A binder for this site must cover small patches of nonpolar helix while accommodating the charged side chains around them, which are costly to strip of water unless they find a partner. The target is an ArsR/SmtB family metalloregulatory transcription factor from Micrococcales, and the binder is an antibody Fv. Every structure and effect on binding described here comes from computation, not experiment.

Target sequence: MREDLEPAAELFKVLSSASRLRLLRELERERSTVGSLAERTGLSQPLVSQHLRTLRSAGLVAVERIGREAHYSVADTHVTRIVDDAVRHALEG

Starting binder: VH: QVQLVQSGAEVKKPGSSVKVSCKASGYTNPLGPINWVRQAPGQGLEWIGQIFPWIGRTNYNAKFQGRVTITVDKSTTTAYMELSSLRSEDTAVYFCAGNNQNDNDFLFDYWGQGTTVTVSS VL: DIQMTQSPSSLSASVGDRVTITCKASQDVSDELAWYQQKPGKAPKFLIYYADRLAWGVPDRFSGSGSGTDFTLTISSLQPEDFATYFCQQLLYLPATFGQGTKLEIK

Here is the predicted structure of the unmutated complex.
């Protein structure tokens, strides 16, 4: 059995965006629509949608229709722990 | 440069199972899902399901829930789709497909060559 | 499941014609729509993503437009290699669903 590091490396590339980190942190708090995320983050709706596609393609978020709207949520809690640890470490002086 | 190579044609009897393989090479999106899509003769495309290989999460079309299992062997970079309790209407070409760009979650920009499965009495 | 309805089911056209194919979703899918080309005996070929973006290597005579529920694929000057079946696909909700196809034949 070989240790394959390519998935981990690609994961860090996906996480290498402050905008995507911010979106993941917001989605940890509550599942959200594109409009809600744009409002809370200050990002444009098209940019939020683009980042969510990247996160969804990596298996990190999922989408569900609730009523007439798409709602996004975290799909991988292991990754959110990694993100939490990285953010916490970066903020320690 | 990405290639998806599928196993060969299968002829099956009703009630049996088929397992189609899809070996990836040159694949540079290890987090992205591998999808399965079928096409009955003279008909359109029907999505069967997907697997995100590194986390193992699967999603299935409810039409196939209970009859389909999608798996991956990471050591050989090979995905498998097994369909059980076969019926004549399962006769189709089965494709695996995926997206090699991380910013596209389930667009299919590369496809296997297709595997013909024929179910006949 | 979100139904995708294409129009027309088939059409005949001549080289050099402008061709328009439409796709209607049963619910709002935002811009999460792709178009594929398929020739007999072959796998589909990726043409357009997110309603209006050309995939790499696709000639610029192909264009897409629309959002929400109504989408259009246009071929501005038909070439001999464009005779094929075209499918739309919504990507927002699982299961991914496809239109029934539009067969474009030479006149």
């Amino acid at each position: 059995m070989r240790e394959d590091l390519e998935p981990a490396a690609e994961l860090f590339k996906v996480l290498s965006s402050a905008s995507r980190l911010r979106l993941l942190r917001e989605l940890e708090r509550e599942r959200s629509t594109v409009g809600s995320l744009a409002e809370r983050t200050g990002l444009s709706q098209p940019l939020v949608s683009q980042h969510l596609r990247t996160l969804r393609s990596a298996g990190l978020v999922a989408v569900e229709r609730i009523g007439r709207e798409a709602h996004y949520s975290v799909a991988d809690t292991h990754v959110t722990r990694i993100v939490d640890d990285a953010v916490r470490h970066a903020l320690e002086g | 440069q990405v290639q998806l190579v599928q196993s060969g044609a299968e002829v099956k009897k009703p009630g049996s199972s088929v397992k189609v393989s899809c070996k990836a090479s040159g694949y540079t999106n290890p987090l992205g899902p591998i999808n399965w899509v079928r096409q009955a003769p003279g008909q359109g495309l029907e999505w069967i399901g997907q697997i995100f290989p590194w986390i193992g999460r699967t999603n299935y079309n409810a039409k196939f829930q209970g009859r389909v299992t999608i798996t991956v062997d990471k050591s050989t970079t090979t995905a498998y789709m097994e369909l059980s309790s076969l019926r004549s209407e399962d006769t189709a070409v089965y494709f695996c497909a995926g997206n090699n760009q991380n910013d596209n979650d389930f667009l299919f920009d590369y496809w296997g060559q297709g595997t013909t499965v024929t179910v006949s009495s | 499941d979100i139904q995708m309805t294409q129009s027309p089911s088939s059409l005949s056209a001549s080289v050099g014609d402008r061709v328009t194919i439409t796709c209607k979703a049963s619910q709002d899918v935002s811009d999460e729509l792709a178009w594929y080309q398929q020739k007999p005996g072959k796998a589909p070929k990726f043409l357009i993503y997110y309603a209006d973006r050309l995939a790499w290597g696709v000639p610029d005579r192909f264009s897409g437009s629309g959002s929400g529920t109504d989408f259009t694929l246009t071929i501005s000057s038909l070439q001999p290699e464009d005779f094929a079946t075209y499918f739309c696909q919504q990507l927002l909700y699982l299961p991914a669903t496809f239109g029934q196809g539009t067969k474009l034949e030479i006149k």

Numbering runs sequentially along each chain rather than by an antibody scheme. Binder residues are marked HC (heavy chain) or LC (light chain), and unmarked residues belong to the target. Each mutant is built from and compared with the incumbent, the best design so far.

## Mutant 1

In HC Thr28→Asn/LC Arg53→Glu, the threonine has no lasting contact, while the arginine lies near a like charge, the target's Arg53. These swaps are predicted to weaken affinity greatly. No reliable pose emerges, so the contacts cannot explain why a seemingly complementary charge fares so poorly.

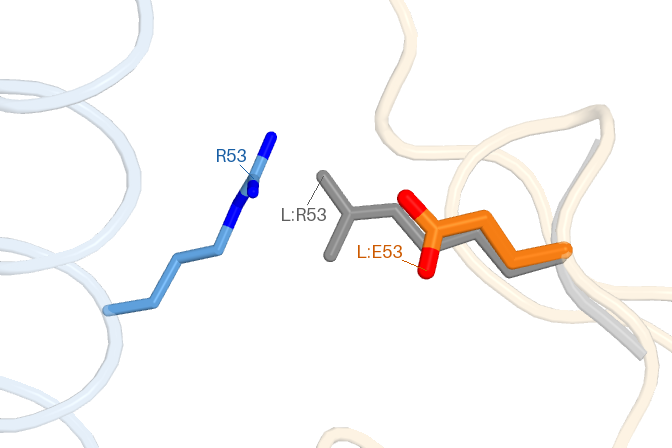
LC Arg53→Glu is overlaid on the incumbent's pose near target Arg53, with the old side chain gray, the new one orange and target residues blue. The close-ups each come from a single predicted structure, whose polar contacts are dashed; the discussion ignores those that don't recur across predictions.

## Mutant 2

HC Leu31→Met/HC Arg57→Tyr/LC Tyr50→Trp alters three contacting residues. The leucine rests against Pro7, Glu10, Leu11 and Ala58, the arginine hydrogen-bonds to the Gly59 backbone, and the tyrosine lies against Arg53. What this produces is much weaker predicted binding. The complex cannot be modelled confidently, and any of the new shapes might fit badly.

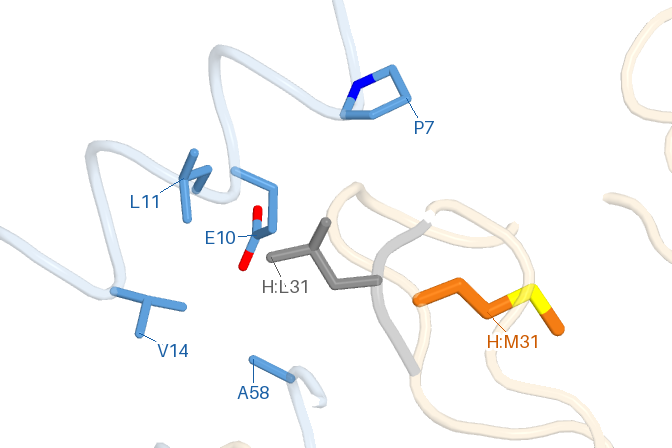
HC Leu31→Met is overlaid on the incumbent's pose beside Pro7, Glu10, Leu11 and Ala58.

## Mutant 3

HC Leu31→Phe/HC Pro33→Arg/HC Asp103→Tyr changes the same leucine, a proline grazing Ser57, and an aspartate grazing Arg53 and Thr54. After these swaps, computed affinity is lower. The phenylalanine retains only Glu10, the arginine merely brushes Ser57, and the tyrosine finds no partner. HC Asp105 trades its Arg56 salt bridge for a backbone hydrogen bond with Ser57. Lost packing and charge pairing probably both contribute.

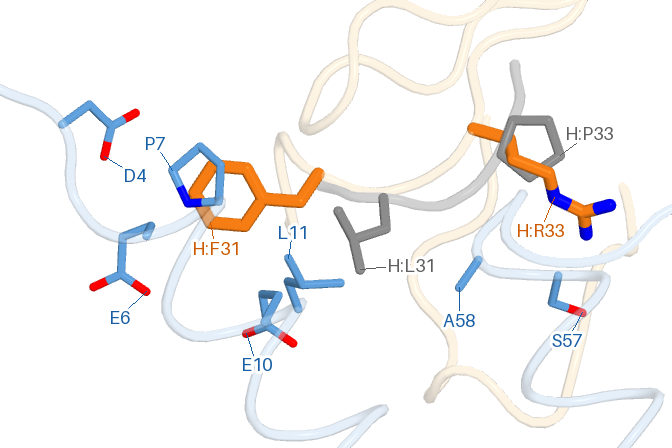
HC Leu31→Phe/HC Pro33→Arg is shown with Pro7, Glu10, Leu11, Ser57 and Ala58.

## Mutant 4

LC Asp31→Leu/LC Glu32→Asp replaces acids in CDR-L1 that both form salt bridges with Arg53. The mutant is expected to show a large loss in affinity relative to the incumbent. Its placement is uncertain, but removing one carboxylate and shortening the other plausibly leaves Arg53 poorly compensated.

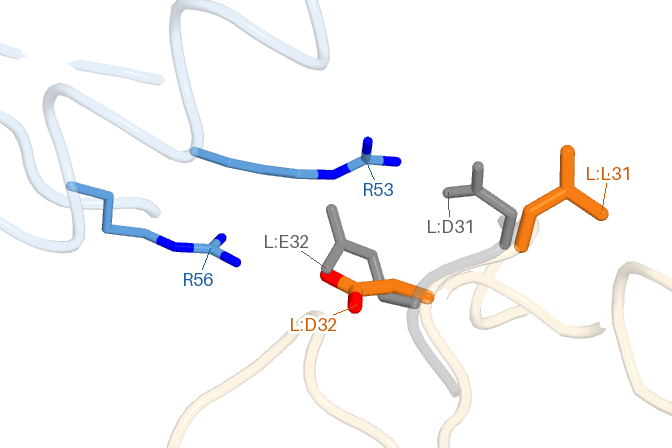
LC Asp31→Leu/LC Glu32→Asp is overlaid on the incumbent's pose near Arg53 and Arg56.

## Mutant 5

HC Leu31→Pro/LC Tyr93→Phe changes the leucine again, along with a tyrosine that contacts Arg65 and Ala70 and hydrogen-bonds to the Ala70 backbone. With the incumbent as the baseline, the pair sharply lowers predicted affinity. No dependable pose results. Phenylalanine lacks the hydrogen-bonding hydroxyl and proline constrains the loop, so either could be responsible.

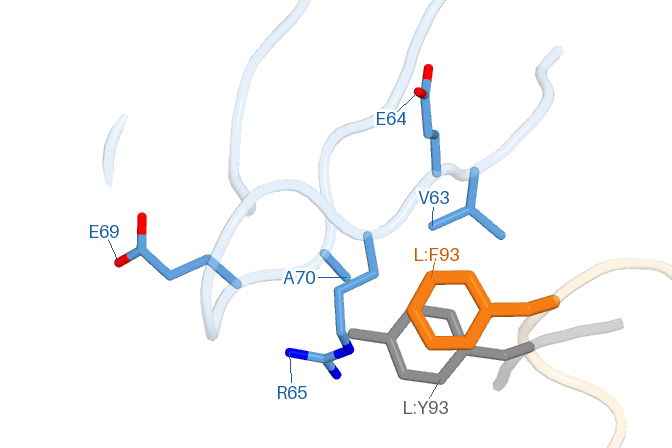
LC Tyr93→Phe is shown with Val63, Glu64, Arg65 and Ala70.

## Mutant 6

LC Glu32→Arg alone reverses the charge of a residue that lies against Arg53 and pairs with it. This swap greatly weakens modelled affinity. The binder has no convincing placement, probably because a salt bridge has become a repulsion beside Arg53 and Arg56.

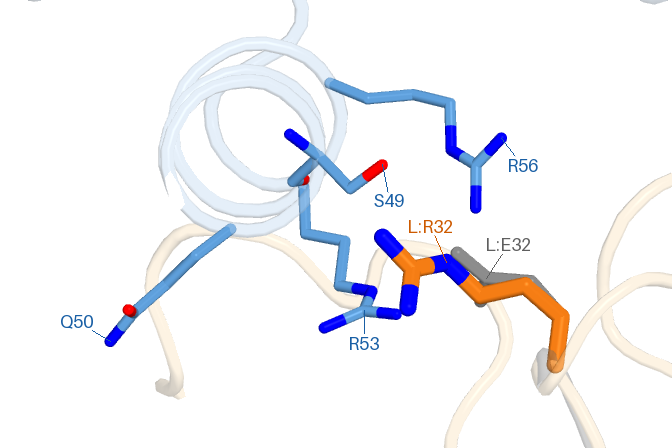
LC Glu32→Arg is overlaid on the incumbent's pose near Gln50, Arg53 and Arg56.

## Mutant 7

HC Asp103→Asn/LC Leu91→Phe/LC Leu92→Gly alters the aspartate grazing Arg53 and Thr54, and the CDR-L3 leucines whose backbones hydrogen-bond to Arg56. LC Leu92 also touches Ala70. The expected result is far weaker binding. Without a trustworthy pose the cause is unclear, though added bulk beside a flexible glycine could displace the backbone that holds Arg56.

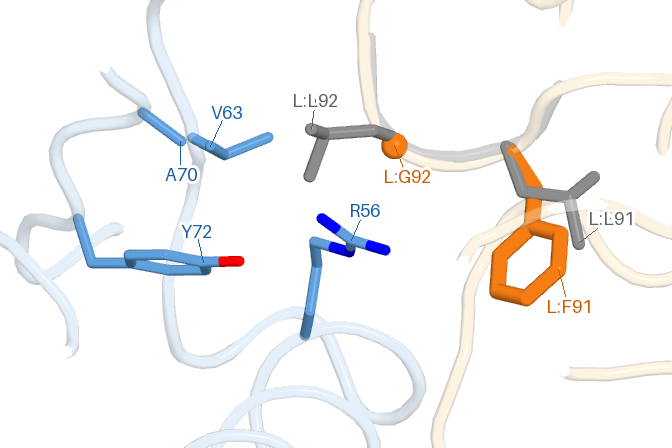
LC Leu91→Phe/LC Leu92→Gly is overlaid on the incumbent's pose near Arg56, Val63 and Ala70.

## Mutant 8

HC Leu31→Val/HC Pro33→Asp/HC Trp54→Arg changes the leucine over Pro7 and Leu11, the proline near Ser57, and a tryptophan touching Pro7, Leu11 and Val79. Afterwards, predicted affinity is much lower. The binding mode is unresolved, but a smaller side chain and a charged one may cover this nonpolar patch poorly.

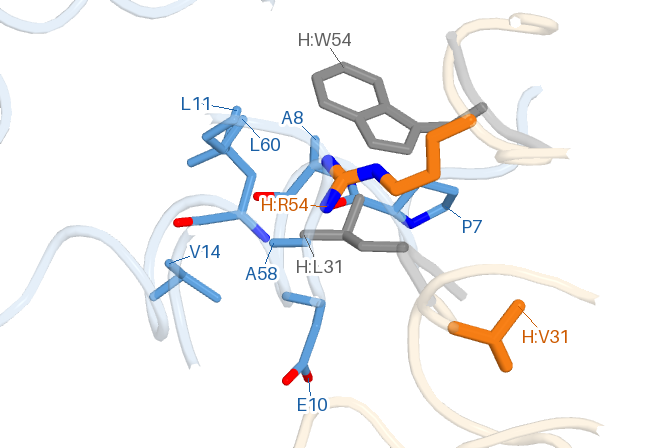
HC Leu31→Val/HC Trp54→Arg is overlaid on the incumbent's pose near Pro7, Leu11, Ala58 and Leu60.

## Mutant 9

HC Leu31→Ile/HC Ile55→Ser exchanges that leucine for its isomer and shortens an isoleucine that skims Gly59 and Asp76. The binder is predicted to show a steep loss against the incumbent. No credible complex is obtained, and the earlier contacts do not explain so large an effect.

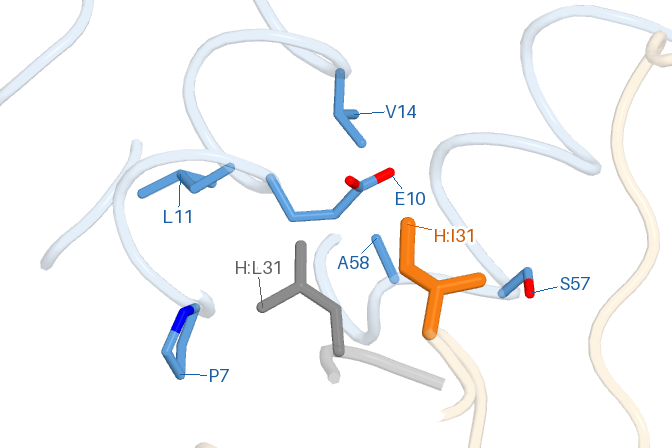
HC Leu31→Ile is overlaid on the incumbent's pose beside Pro7, Glu10, Leu11 and Ala58.

## Mutant 10

HC Gly32→Arg/HC Phe106→Pro replaces a glycine just reaching Ser57 and a phenylalanine resting on Arg56. Relative to the incumbent, the pair raises computed affinity and is carried forward. The arginine only brushes Ser57, the proline has no stable contact, and HC Asp105 loses Arg56. Glu10 now hydrogen-bonds to HC Tyr27 and HC Asn29 instead of HC Asn102, suggesting an indirect benefit from loop rearrangement.

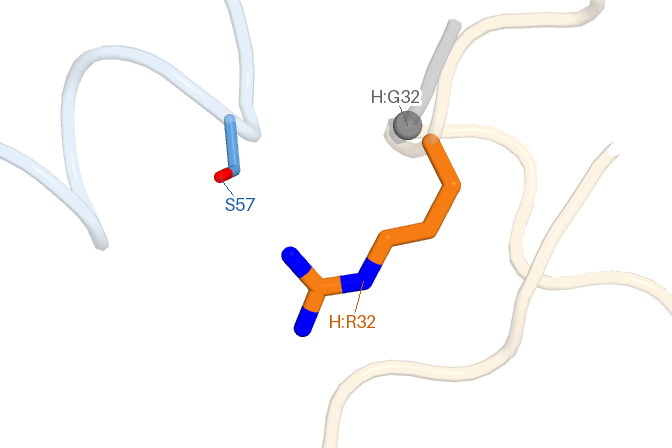
HC Gly32→Arg is shown beside Ser57.

## Mutant 11

In HC Arg57→Tyr/LC Gln27→Tyr, the arginine being replaced now hydrogen-bonds to the Gly59 and Ala75 backbones, and the glutamine to Arg65. These swaps severely weaken predicted affinity. The binder shifts, and LC Tyr27 contacts Arg65 and bonds to the backbone from Gly67 to Glu69. However, HC Tyr57 finds no partner and LC Tyr93 loses its Ala70 hydrogen bond, losses that apparently outweigh the gains.

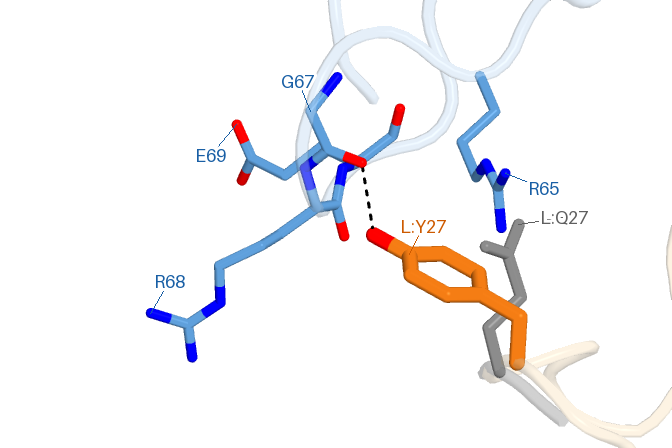
LC Gln27→Tyr is shown with Arg65, Gly67, Arg68 and Glu69.

## Mutant 12

HC Leu31→Phe/HC Pro33→His/HC Phe52→Leu changes the leucine on Glu10, Leu11 and Ala58, the proline near Ser57, and a ring covering Ala58 and Gly59. What follows is much weaker modelled binding. In a shifted pose, the histidine bonds to the Ser57 backbone and HC Arg32 pairs with Glu10. Yet HC Phe31 loses contact and HC Leu52 only skims the surface, so poorer packing is a likely cause.

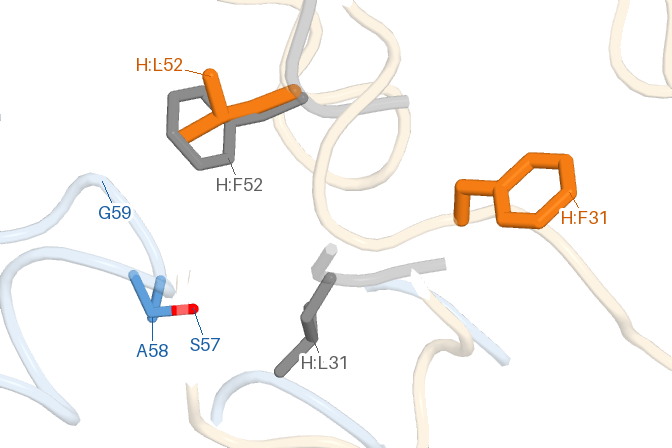
HC Leu31→Phe/HC Phe52→Leu is shown near Ser57, Ala58 and Gly59, with the incumbent overlaid on the new pose.

## Mutant 13

HC Pro33→Met/HC Ile55→Asn/LC Leu91→Ile involves residues with only marginal contacts in the incumbent: the proline with Ser57, the isoleucine with Gly59 and Asp76, and the leucine with Arg56. After these swaps, predicted affinity is higher, and the mutant becomes the incumbent. The methionine remains marginal, but HC Asn55 hydrogen-bonds to Asp76 and the LC Ile91 backbone to Arg56. HC Arg32 engages Ser57 and forms a salt bridge with Glu10, which loses its bonds to HC Tyr27 and HC Asn29. Better polar pairing may explain the gain, although no swap is isolated.

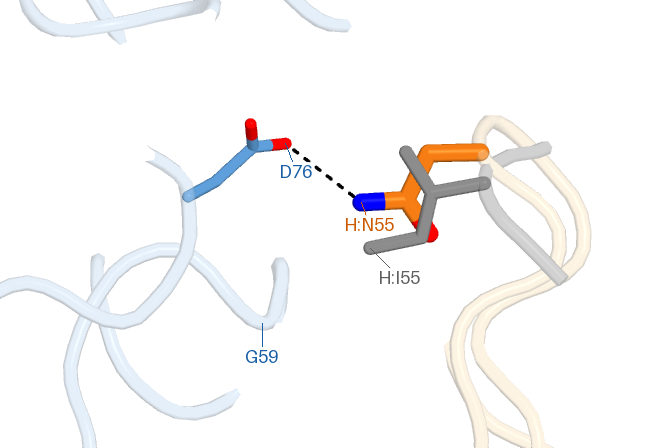
HC Ile55→Asn is shown with Gly59 and Asp76.

## Mutant 14

HC Trp54→Ile alone replaces a ring that now touches Pro7, Leu11 and Leu60 and hydrogen-bonds to the Ala58 backbone. The binder is expected to gain affinity over the incumbent, and the swap is kept. Isoleucine sits against Glu10 and Leu11. HC Asn55 adds a bond to the Gly59 backbone, while HC Arg32 leaves Ser57 and lies closer along Glu10. A compact nonpolar side chain probably covers the patch while letting its neighbors settle.

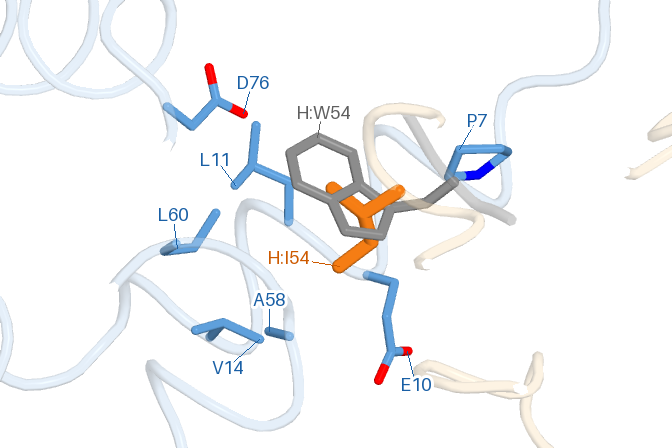
HC Trp54→Ile is shown with Pro7, Glu10, Leu11, Ala58 and Leu60.

## Mutant 15

HC Phe52→Lys/LC Glu32→Ser replaces the ring over Ser57, Ala58 and Gly59, and the glutamate now paired with Arg53 and Arg56. Against the incumbent, this drastically lowers computed affinity. No pose is well supported, plausibly because both flat packing and charge compensation are removed.

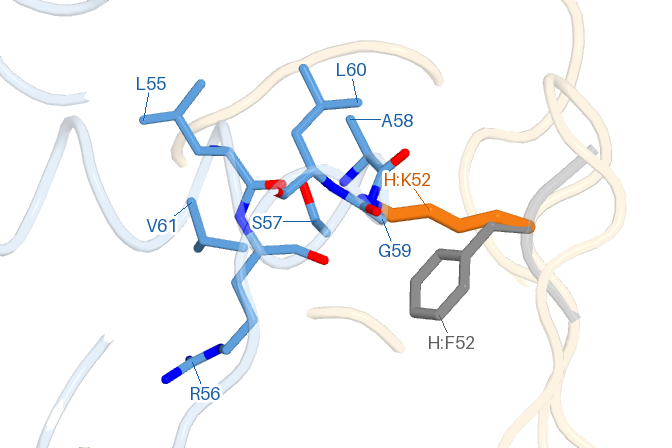
HC Phe52→Lys is overlaid on the incumbent's pose near Ser57, Ala58 and Gly59.

## Mutant 16

HC Arg32→Asp/LC Leu92→Trp changes an arginine that pairs with Glu10 and touches Val14, and a leucine resting on Val63. The pair is predicted to weaken affinity greatly. The complex is poorly defined, but aspartate could repel Glu10, and tryptophan may crowd the strand surface.

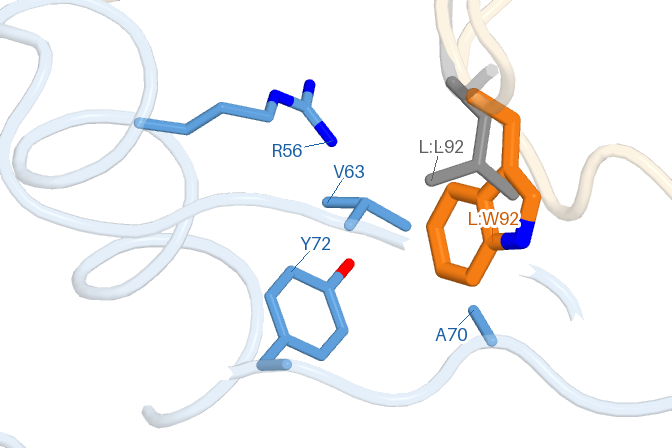
LC Leu92→Trp is overlaid on the incumbent's pose near Arg56, Val63, Ala70 and Tyr72.

## Mutant 17

HC Asn29→Leu/HC Asp105→Gly/LC Ser30→Arg alters three residues with no persistent target contact in the incumbent. What this produces is tighter predicted binding, and the swaps are retained. LC Arg30 hydrogen-bonds to Tyr72, the leucine stays out of contact, and the glycine brushes Arg53 and Ser57. HC Pro106 now nestles against Arg53, Arg56 and Ser57, perhaps given room by the glycine. Either new interaction could account for the gain.

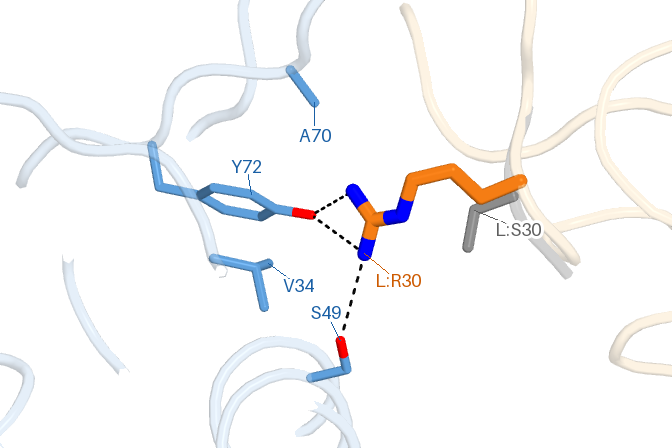
LC Ser30→Arg is shown with Val34, Ser49, Ala70 and Tyr72.

## The resulting interface

Mutant 17 is the best design overall, combining its swaps with those of mutants 10, 13 and 14. Its interface is modelled with confidence, and its predicted affinity far exceeds that of the starting binder.

Final binder: VH: QVQLVQSGAEVKKPGSSVKVSCKASGYTLPLRMINWVRQAPGQGLEWIGQIFPINGRTNYNAKFQGRVTITVDKSTTTAYMELSSLRSEDTAVYFCAGNNQNDNGPLFDYWGQGTTVTVSS VL: DIQMTQSPSSLSASVGDRVTITCKASQDVRDELAWYQQKPGKAPKFLIYYADRLAWGVPDRFSGSGSGTDFTLTISSLQPEDFATYFCQQILYLPATFGQGTKLEIK

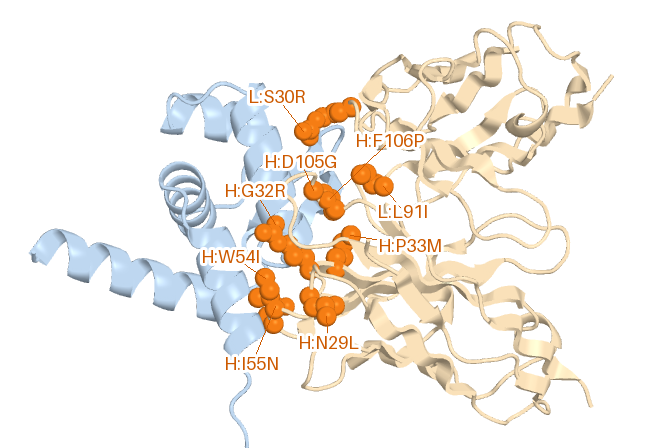
The final complex is shown with the target pale blue, the binder pale orange and side chains that differ from the start as orange spheres.

The predictions favor acids at LC 31 and LC 32 facing Arg53 and Arg56, with the LC 91 backbone and a compact HC Pro106 completing that region. Across the site, they favor arginine at HC 32 for Glu10, a modest nonpolar side chain at HC 54 against Leu11, and phenylalanine at HC 52 over Ser57 to Gly59. Hydrogen-bonding side chains suit the edges: HC Asn55 for Gly59 and Asp76, HC Arg57 for the Ala75 backbone, LC Gln27 for Arg65, and LC Arg30 for Tyr72. LC Leu92 and LC Tyr93 cover the strands around Val63 and Ala70.

The clearest feature to avoid is a positive charge at LC 32. The predictions also disfavor mutants that put acid at HC 32, charge at HC 52 or HC 54, glycine or tryptophan at LC 92, or anything tried in place of HC Leu31, although each of those swaps came with others and its own cost is uncertain.